Client: What chemical problem does this site on the Bacillota UDP-N-acetylglucosamine 2-epimerase homolog pose for an antibody Fv?

Consultant: An exposed loop needs hydrogen-bond partners for its backbone, while the neighboring helices mix charges with hydrophobic side chains. All structures and outcomes here come from computation, not experiment.

Client: The target sequence is: MKKLKIITVLGARPQFIKAALVSRELRKKHTEIIIHTGQHYNHELSDIFFDEMNIPQPDYNLGIGSDTHARQTGQMMAELEALFLKEKPDVVLVYGDTNSTLAAALAAVKLHIPVAHVEAGPRMNDKTIPEEVNRVVTDHISSMLFTPTPVCLDNLHREGLT

The starting design is: VH: QVQLQQPGAELVKPGASVKLSCKASGYTFKRYIMHWVKQRPGRGLEWIGRIEPNSDYTKYNEKFKSKATLTVDKPSSTAYMQLSSLTSEDSAVYYCARSPFLTGNHFDYWGQGTTVTVSS VL: QAVVTQESALTTSPGETVTLTCRSSTGDATDYSDANWVQEKPDHLFTGLIGGTSNRLPGVPARFSGSLIGNKAALTITGAQTEDEAIYFCALDFNGKDVFGGGTKLTVL

Computed backbone of the complex, before any changes:
Amino acid sequence: MKKLKIITVLGARPQFIKAALVSRELRKKHTEIIIHTGQHYNHELSDIFFDEMNIPQPDYNLGIGSDTHARQTGQMMAELEALFLKEKPDVVLVYGDTNSTLAAALAAVKLHIPVAHVEAGPRMNDKTIPEEVNRVVTDHISSMLFTPTPVCLDNLHREGLT
Amino acid sequence: QVQLQQPGAELVKPGASVKLSCKASGYTFKRYIMHWVKQRPGRGLEWIGRIEPNSDYTKYNEKFKSKATLTVDKPSSTAYMQLSSLTSEDSAVYYCARSPFLTGNHFDYWGQGTTVTVSS
Amino acid sequence: QAVVTQESALTTSPGETVTLTCRSSTGDATDYSDANWVQEKPDHLFTGLIGGTSNRLPGVPARFSGSLIGNKAALTITGAQTEDEAIYFCALDFNGKDVFGGGTKLTVL
């Protein structure tokens, strides 16, 4: 497998926790750049948290905090696009179902950069929930989908995704 | 002990450029964002911009985007701000101030400021 | 760009509780993520007081506290002291870009 340049986009504490394990394995063979969007400003992240979890310090912090869903997602997309054009990654890696997840996936796919989505396939089947909108759209525009359970895989199959 | 050391004064001519320095000590430089702030008498404080030392990622107040350029030199733990095309409106005290990279606790420590005087 | 407004001056007495406020020009929406408070004493001596809207910074006396009151950020000094006479600036963080208020001159008589 050739060496790739991967941008990982994270915005929430649970995403950083999951990314710690994946980042450790990716960096054995690939280059990783971590962008923190700042989306969950009310979830405190600190040097102590990163040191205890053995997570690399993010390379970028966009500082995008509380706002309406549309304004937050839109501003994240614009700033991420600028960084994707600067860094020219081979793959954009996203986690979960946050506005950061959707913003990164949309910015990347419109630049023809493949998107890998970890925790793909969960469904509540209720599109009044913002997280449902985020994860459904992200799954459908991603090139690689990593499902946590067989139920999630079945959901993707029902939607015509493999 | 955290310190942000700035030169006390700079005397410069209109139309010239100046590069202001802010030497940091007493902390891990890459774990903090550096901000630059302008103060004129009777005009309060104006935020100029910020720079992330590890990535050189910057954000600017739009008002200063064509005036100021922020850089860092990581080996010396020194932040710089270059001001271009100086006019009398640029005569002010300029501060550096830091913020933790990961939190919203902005401006916890300040330099003592550099007084820039633009005169013919 | 948003304008950040503070009281121009306030007067208090030693032992009294005083509250300084900070408001965004867009006042009906919470467009900023954090409010930060900075004290200026004579000879350009700036000290951070409150970060992240309510986090007291290291070495700051317990009488200083930060909060939100409605759509305004607030700095409260409980039991003001004569040494608290200073100019207090707030800065509101708009998606990684800060905007300072005009500053409040606090007089302690």

Consultant: Numbering is sequential along each chain. Binder residues carry VH or VL; the others are the target's.

Client: After VH K30H/Y57K/K59V/F101W, does the binder bind more or less avidly?

Consultant: Much less avidly, the prediction suggests, with no reliable pose. Originally, VH Y57 packs against Y60, L62 and L83 and hydrogen-bonds to E79, while VH K59 bonds to the L62 backbone and forms a salt bridge with E79. Valine can make neither polar link, though no single mutation can be blamed.

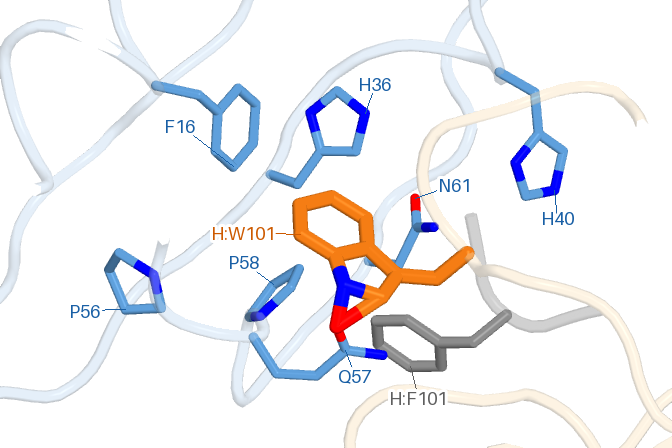
VH F101W near Q57, P58 and N61, with the old side chain gray, the new one orange and target residues blue. In every panel, a dashed line is a polar contact in that particular model; only those that persist from model to model count as bonds in the text.

Client: Is binding preserved with VH R50M/Y57V/F101S and VL S33I?

Consultant: No, predicted binding falls sharply, and the docking is uncertain. VH F101 normally lies against Q57, P58, Y60 and N61, and VH R50 bonds to the N61 backbone. Shrinking two aromatic side chains at once probably removes too much packing.

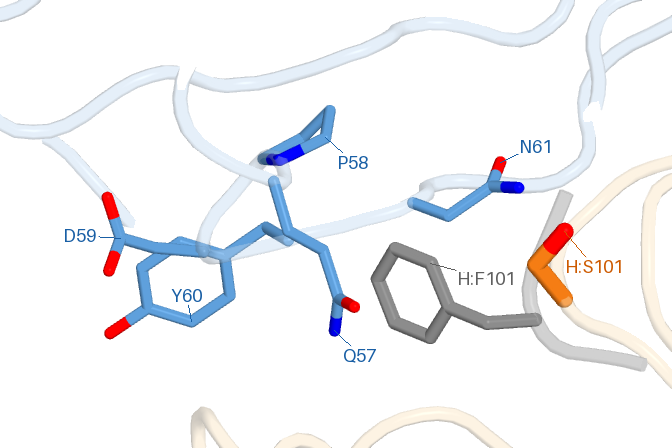
VH F101S overlaid on the earlier pose, near P58, Y60 and N61.

Client: VH K30Q/R31K/S55P/K59P would impair recognition. True?

Consultant: True, severely in the model, which cannot place this mutant confidently. VH R31 originally pairs with D47 and D51, and VH S55 bonds to the D59 backbone. Prolines at VH 55 and 59 remove hydrogen-bond donors and may distort the binder's loop.

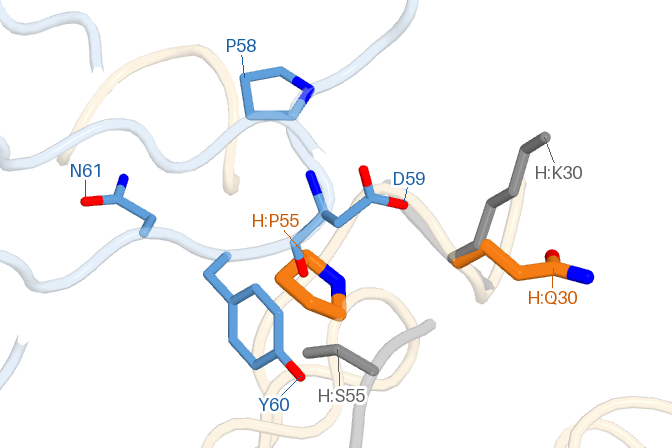
VH S55P and K30Q overlaid on the earlier pose, with D59 and Y60.

Client: Does VH R50G/E52R/N54Y with VL S33R bind more or less avidly?

Consultant: Far less avidly, by prediction, and no dependable complex emerges. VH R50 and VH E52 both start out bonded to the N61 backbone. Removing one side chain and reversing the other's charge plausibly disrupts that arrangement.

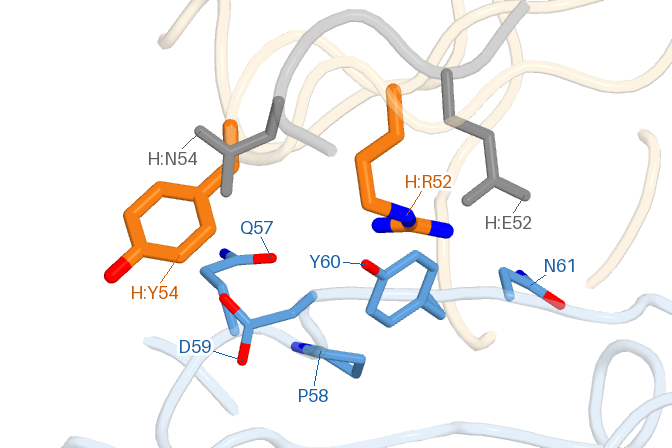
VH E52R and N54Y near D59, Y60 and N61.

Client: Does binding survive VH F101W/N105T with VL T30E/K97F?

Consultant: It is predicted to weaken. VH W101 keeps its backbone bond and packing with N61 but loses Q57, P58 and Y60, and VH L102 loses P58. The larger ring may fit poorly here, and a new bond from VL N95 to D67 apparently fails to compensate.

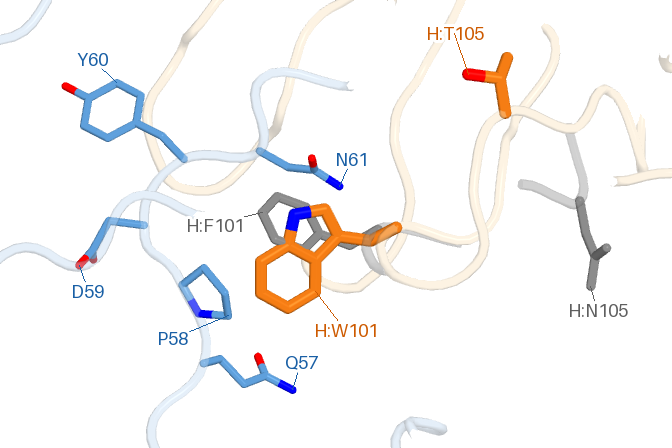
VH F101W and N105T, with P58, Y60 and N61.

Client: VH K59N with VL N95I would impair recognition. True?

Consultant: True, the expected loss is large, leaving no trustworthy pose. VL N95 normally packs on I64 and Q75 and hydrogen-bonds to Q75 and the G65 backbone, bonds an isoleucine side chain cannot form. Neutral asparagine at VH 59 also forfeits the E79 salt bridge.

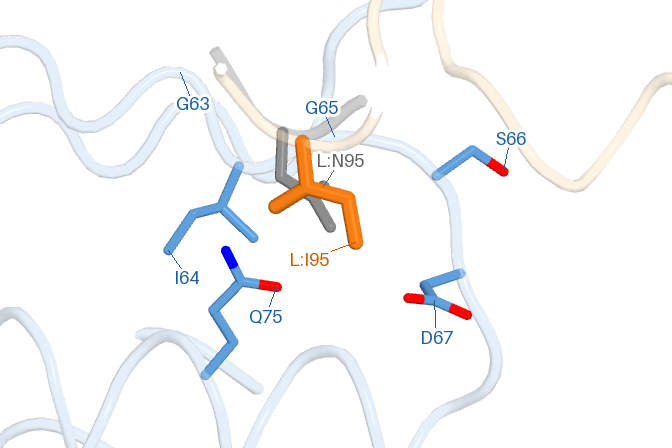
VL N95I overlaid on the earlier pose, near I64, G65 and Q75.

Client: Is binding more or less avid after VH K30R and VL Y32F?

Consultant: Apparently neither; predicted binding looks unchanged. VH 30 still bonds to Q57 through its backbone, which arginine supplies as well as lysine, and VL F32 only grazes S66. The start remains the best design so far.

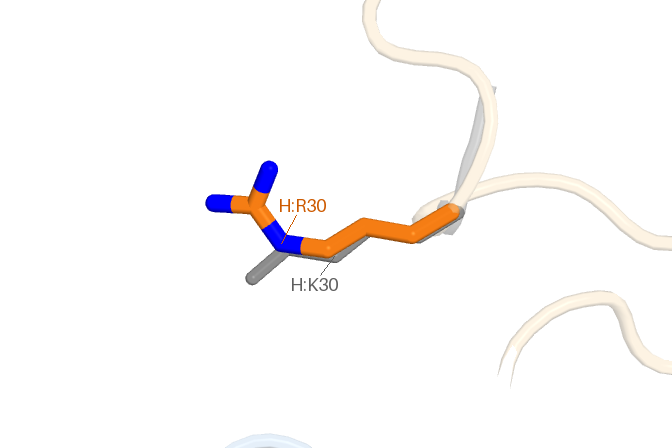
VH K30R, with no target residue near enough to draw.

Client: Is binding preserved with VH E52K/Y57I/K59Q and VL N95Q?

Consultant: No, it drops steeply in the model, with no settled binding mode. Both side chains that engage E79 are replaced, along with partners of the N61 and G65 backbones. Even glutamine's extra carbon at VL 95 could misplace the amide, but that effect is not isolated.

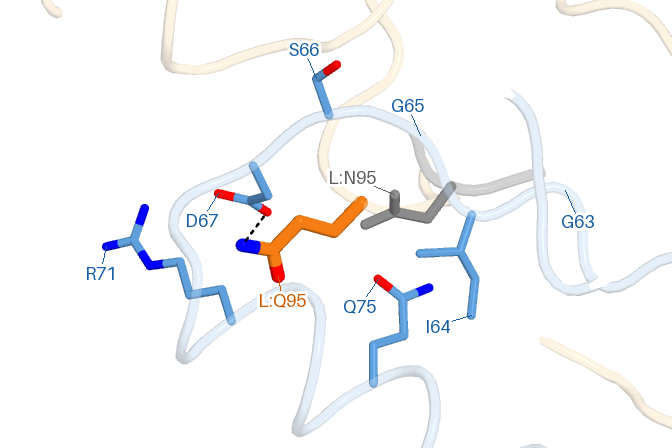
VL N95Q near I64, G65 and Q75.

Client: VH L102F/H106Y would impair recognition. True?

Consultant: Not true; predicted recognition improves. VH F102 keeps F50 and P58 while trading H36 and S46 for D47 and Q57. VH 106, previously without a stable contact, now packs on Y41, and VL S33 gains G65. Broader aromatic packing is a plausible reason. This becomes the best design so far and the base for further mutations.

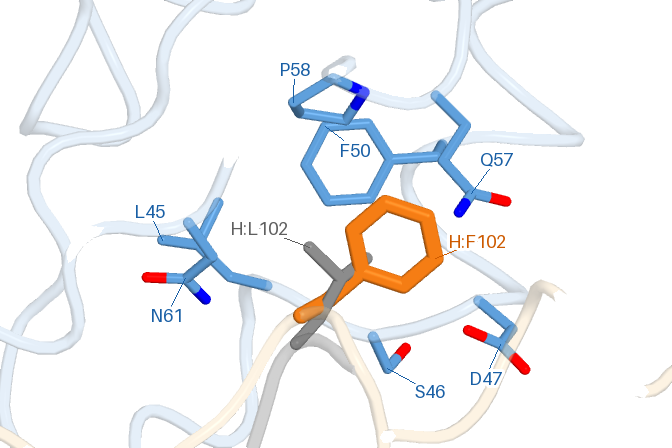
VH L102F among D47, F50, Q57 and P58.

Client: After VH Y32T/N54F/F101W and VL Y32P, is binding more or less avid?

Consultant: Much less avid, as modelled. VH W101 retains the phenylalanine's contacts and adds D59, which VH F54 also packs against. Both position 32 residues lose faint contacts, and VL S33 loses G65. These changes hardly explain so large a fall.

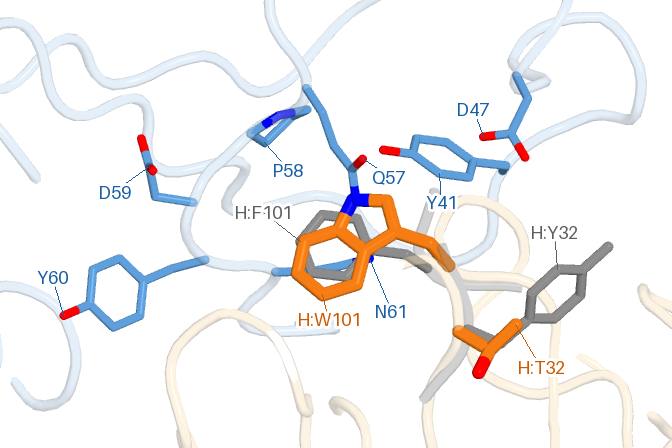
VH F101W and Y32T, with D47, P58, D59 and N61.

Client: Is binding preserved with VH Y57D and VL S33V?

Consultant: No, computed binding is greatly reduced and the pose becomes unreliable. Aspartate would remove the ring resting on Y60, L62 and L83 and put negative charge near E79. That seems the likelier cause, although VL S33, which packs on G65, changes too.

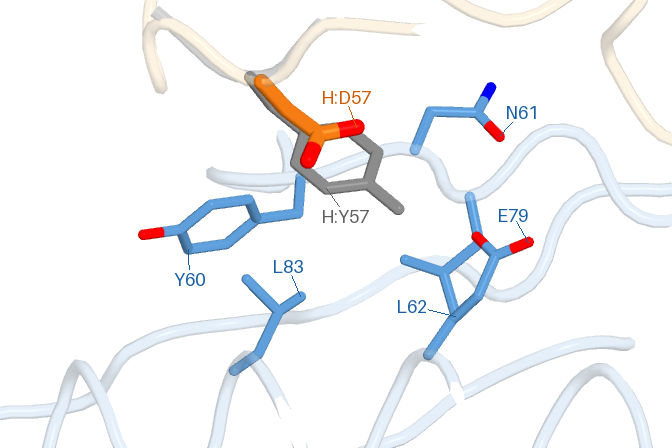
VH Y57D overlaid on the earlier pose, near Y60, L62, E79 and L83.

Client: VH R31P with VL G51I would impair recognition. True?

Consultant: True, and the predicted damage is large. The salt bridges to D47 and D51 vanish, and proline merely brushes Q57. VH K30 loses its Q57 bond, VL S33 loses G65, and the framework residue VL 51 loses a slight touch on Y41. Leaving the acidic pair unpartnered probably contributes.

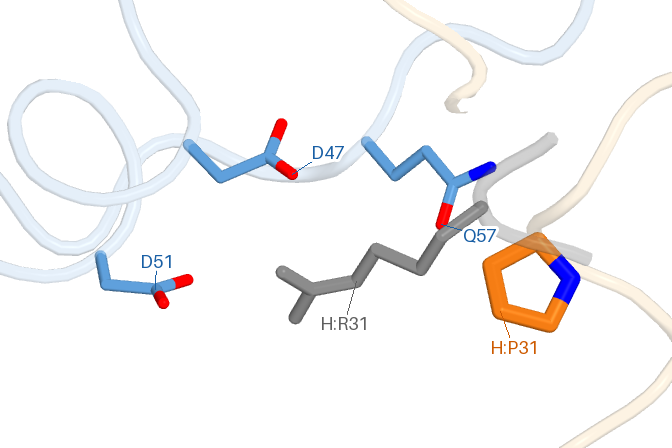
VH R31P near D47, D51 and Q57.

Client: Does VH K59N with VL T30Q/G52K/N95R bind more or less avidly?

Consultant: Far less avidly, the model suggests, without a credible pose. The E79 salt bridge is again removed, and a long arginine may not fit where VL N95 meets I64 and the G65 backbone.

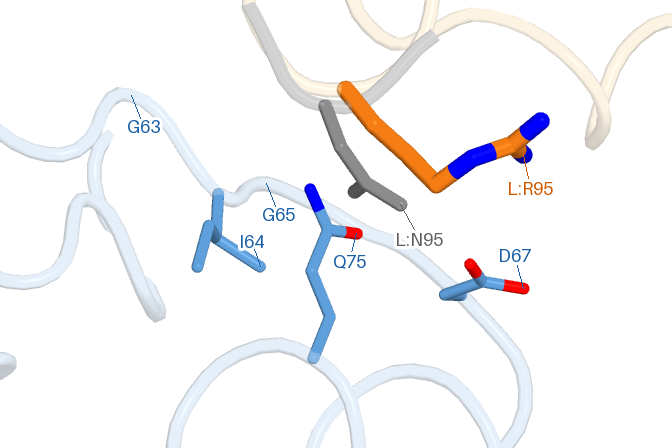
VL N95R near G63, I64 and G65.

Client: Is binding preserved with VH F102L and VL T30I?

Consultant: No, it is predicted to decline. The restored leucine keeps D47, F50 and P58 but swaps Q57 for S46. VL 30 loses light contacts with S66, D67 and R71, though VL Y32 now packs on the first two. This fits a preference for phenylalanine at VH 102 without proving it.

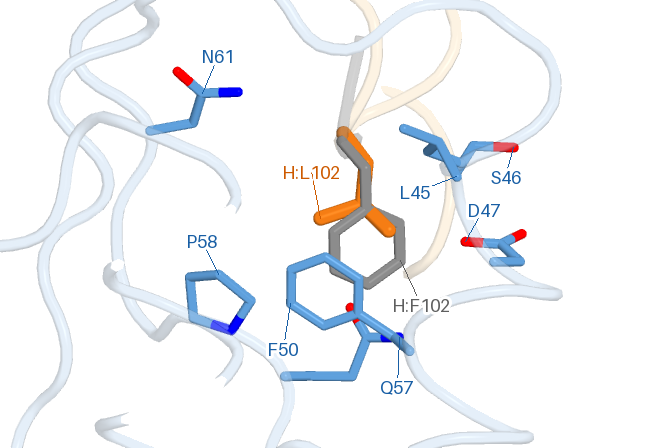
VH F102L near S46, F50, Q57 and P58.

Client: VH K30T/E52Q/G104P with VL K97H would impair recognition. True?

Consultant: Not true; the model has recognition improving. VH Q52 keeps the glutamate's hold on N61, VH N54 gains a bond to the P58 backbone, and VH F102 adds H36 and L45 while releasing D47. VH 30 and VH R50 lose their hydrogen bonds, and VH F101 loses Q57. VH P104 only skims N61, and VL H97 makes no lasting contact. Proline may stiffen the loop, but the credit is shared.

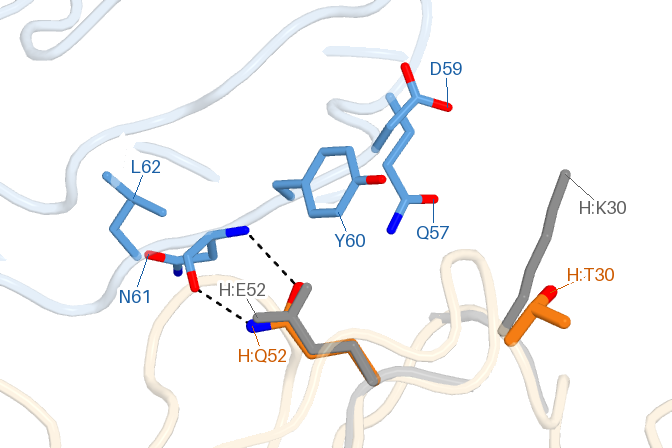
VH E52Q and K30T, with Q57, D59 and N61.

Client: Which design is best overall?

Consultant: That one, carrying VH K30T/E52Q/L102F/G104P/H106Y and VL K97H. It has a confident modelled interface and is predicted to bind better than the start.

Its sequence is: VH: QVQLQQPGAELVKPGASVKLSCKASGYTFTRYIMHWVKQRPGRGLEWIGRIQPNSDYTKYNEKFKSKATLTVDKPSSTAYMQLSSLTSEDSAVYYCARSPFFTPNYFDYWGQGTTVTVSS VL: QAVVTQESALTTSPGETVTLTCRSSTGDATDYSDANWVQEKPDHLFTGLIGGTSNRLPGVPARFSGSLIGNKAALTITGAQTEDEAIYFCALDFNGHDVFGGGTKLTVL

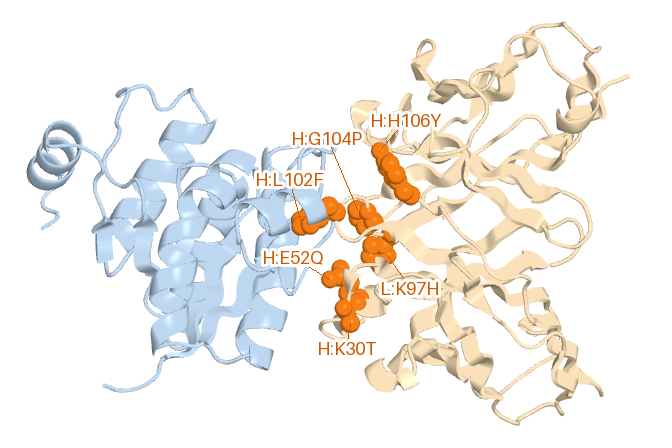
The final complex, target pale blue and binder pale orange, with side chains that differ from the start as orange spheres.

Client: What does this target want from a binder?

Consultant: The predictions favor polar side chains that meet its exposed backbone: VH Q52, N54 and S55 along P58 to N61, and VL N95 at G65, with VL G96 pairing backbone to backbone with G63. They favor aromatic packing from VH Y57 on Y60, L62 and L83, VH F101 on P58 to N61, and VH F102 around F50, with VH Y106 hydrogen-bonding to H43. Charges should be complementary: VH R31 for D47 and D51, VH K59 for E79, and VL D28 for R71.

VH 30 tolerates some change. Although the mutations always come in groups, the predictions argue against tryptophan at VH 101, a positive charge at VH 52, and replacing VH R31, VH Y57, VH K59 or VL N95.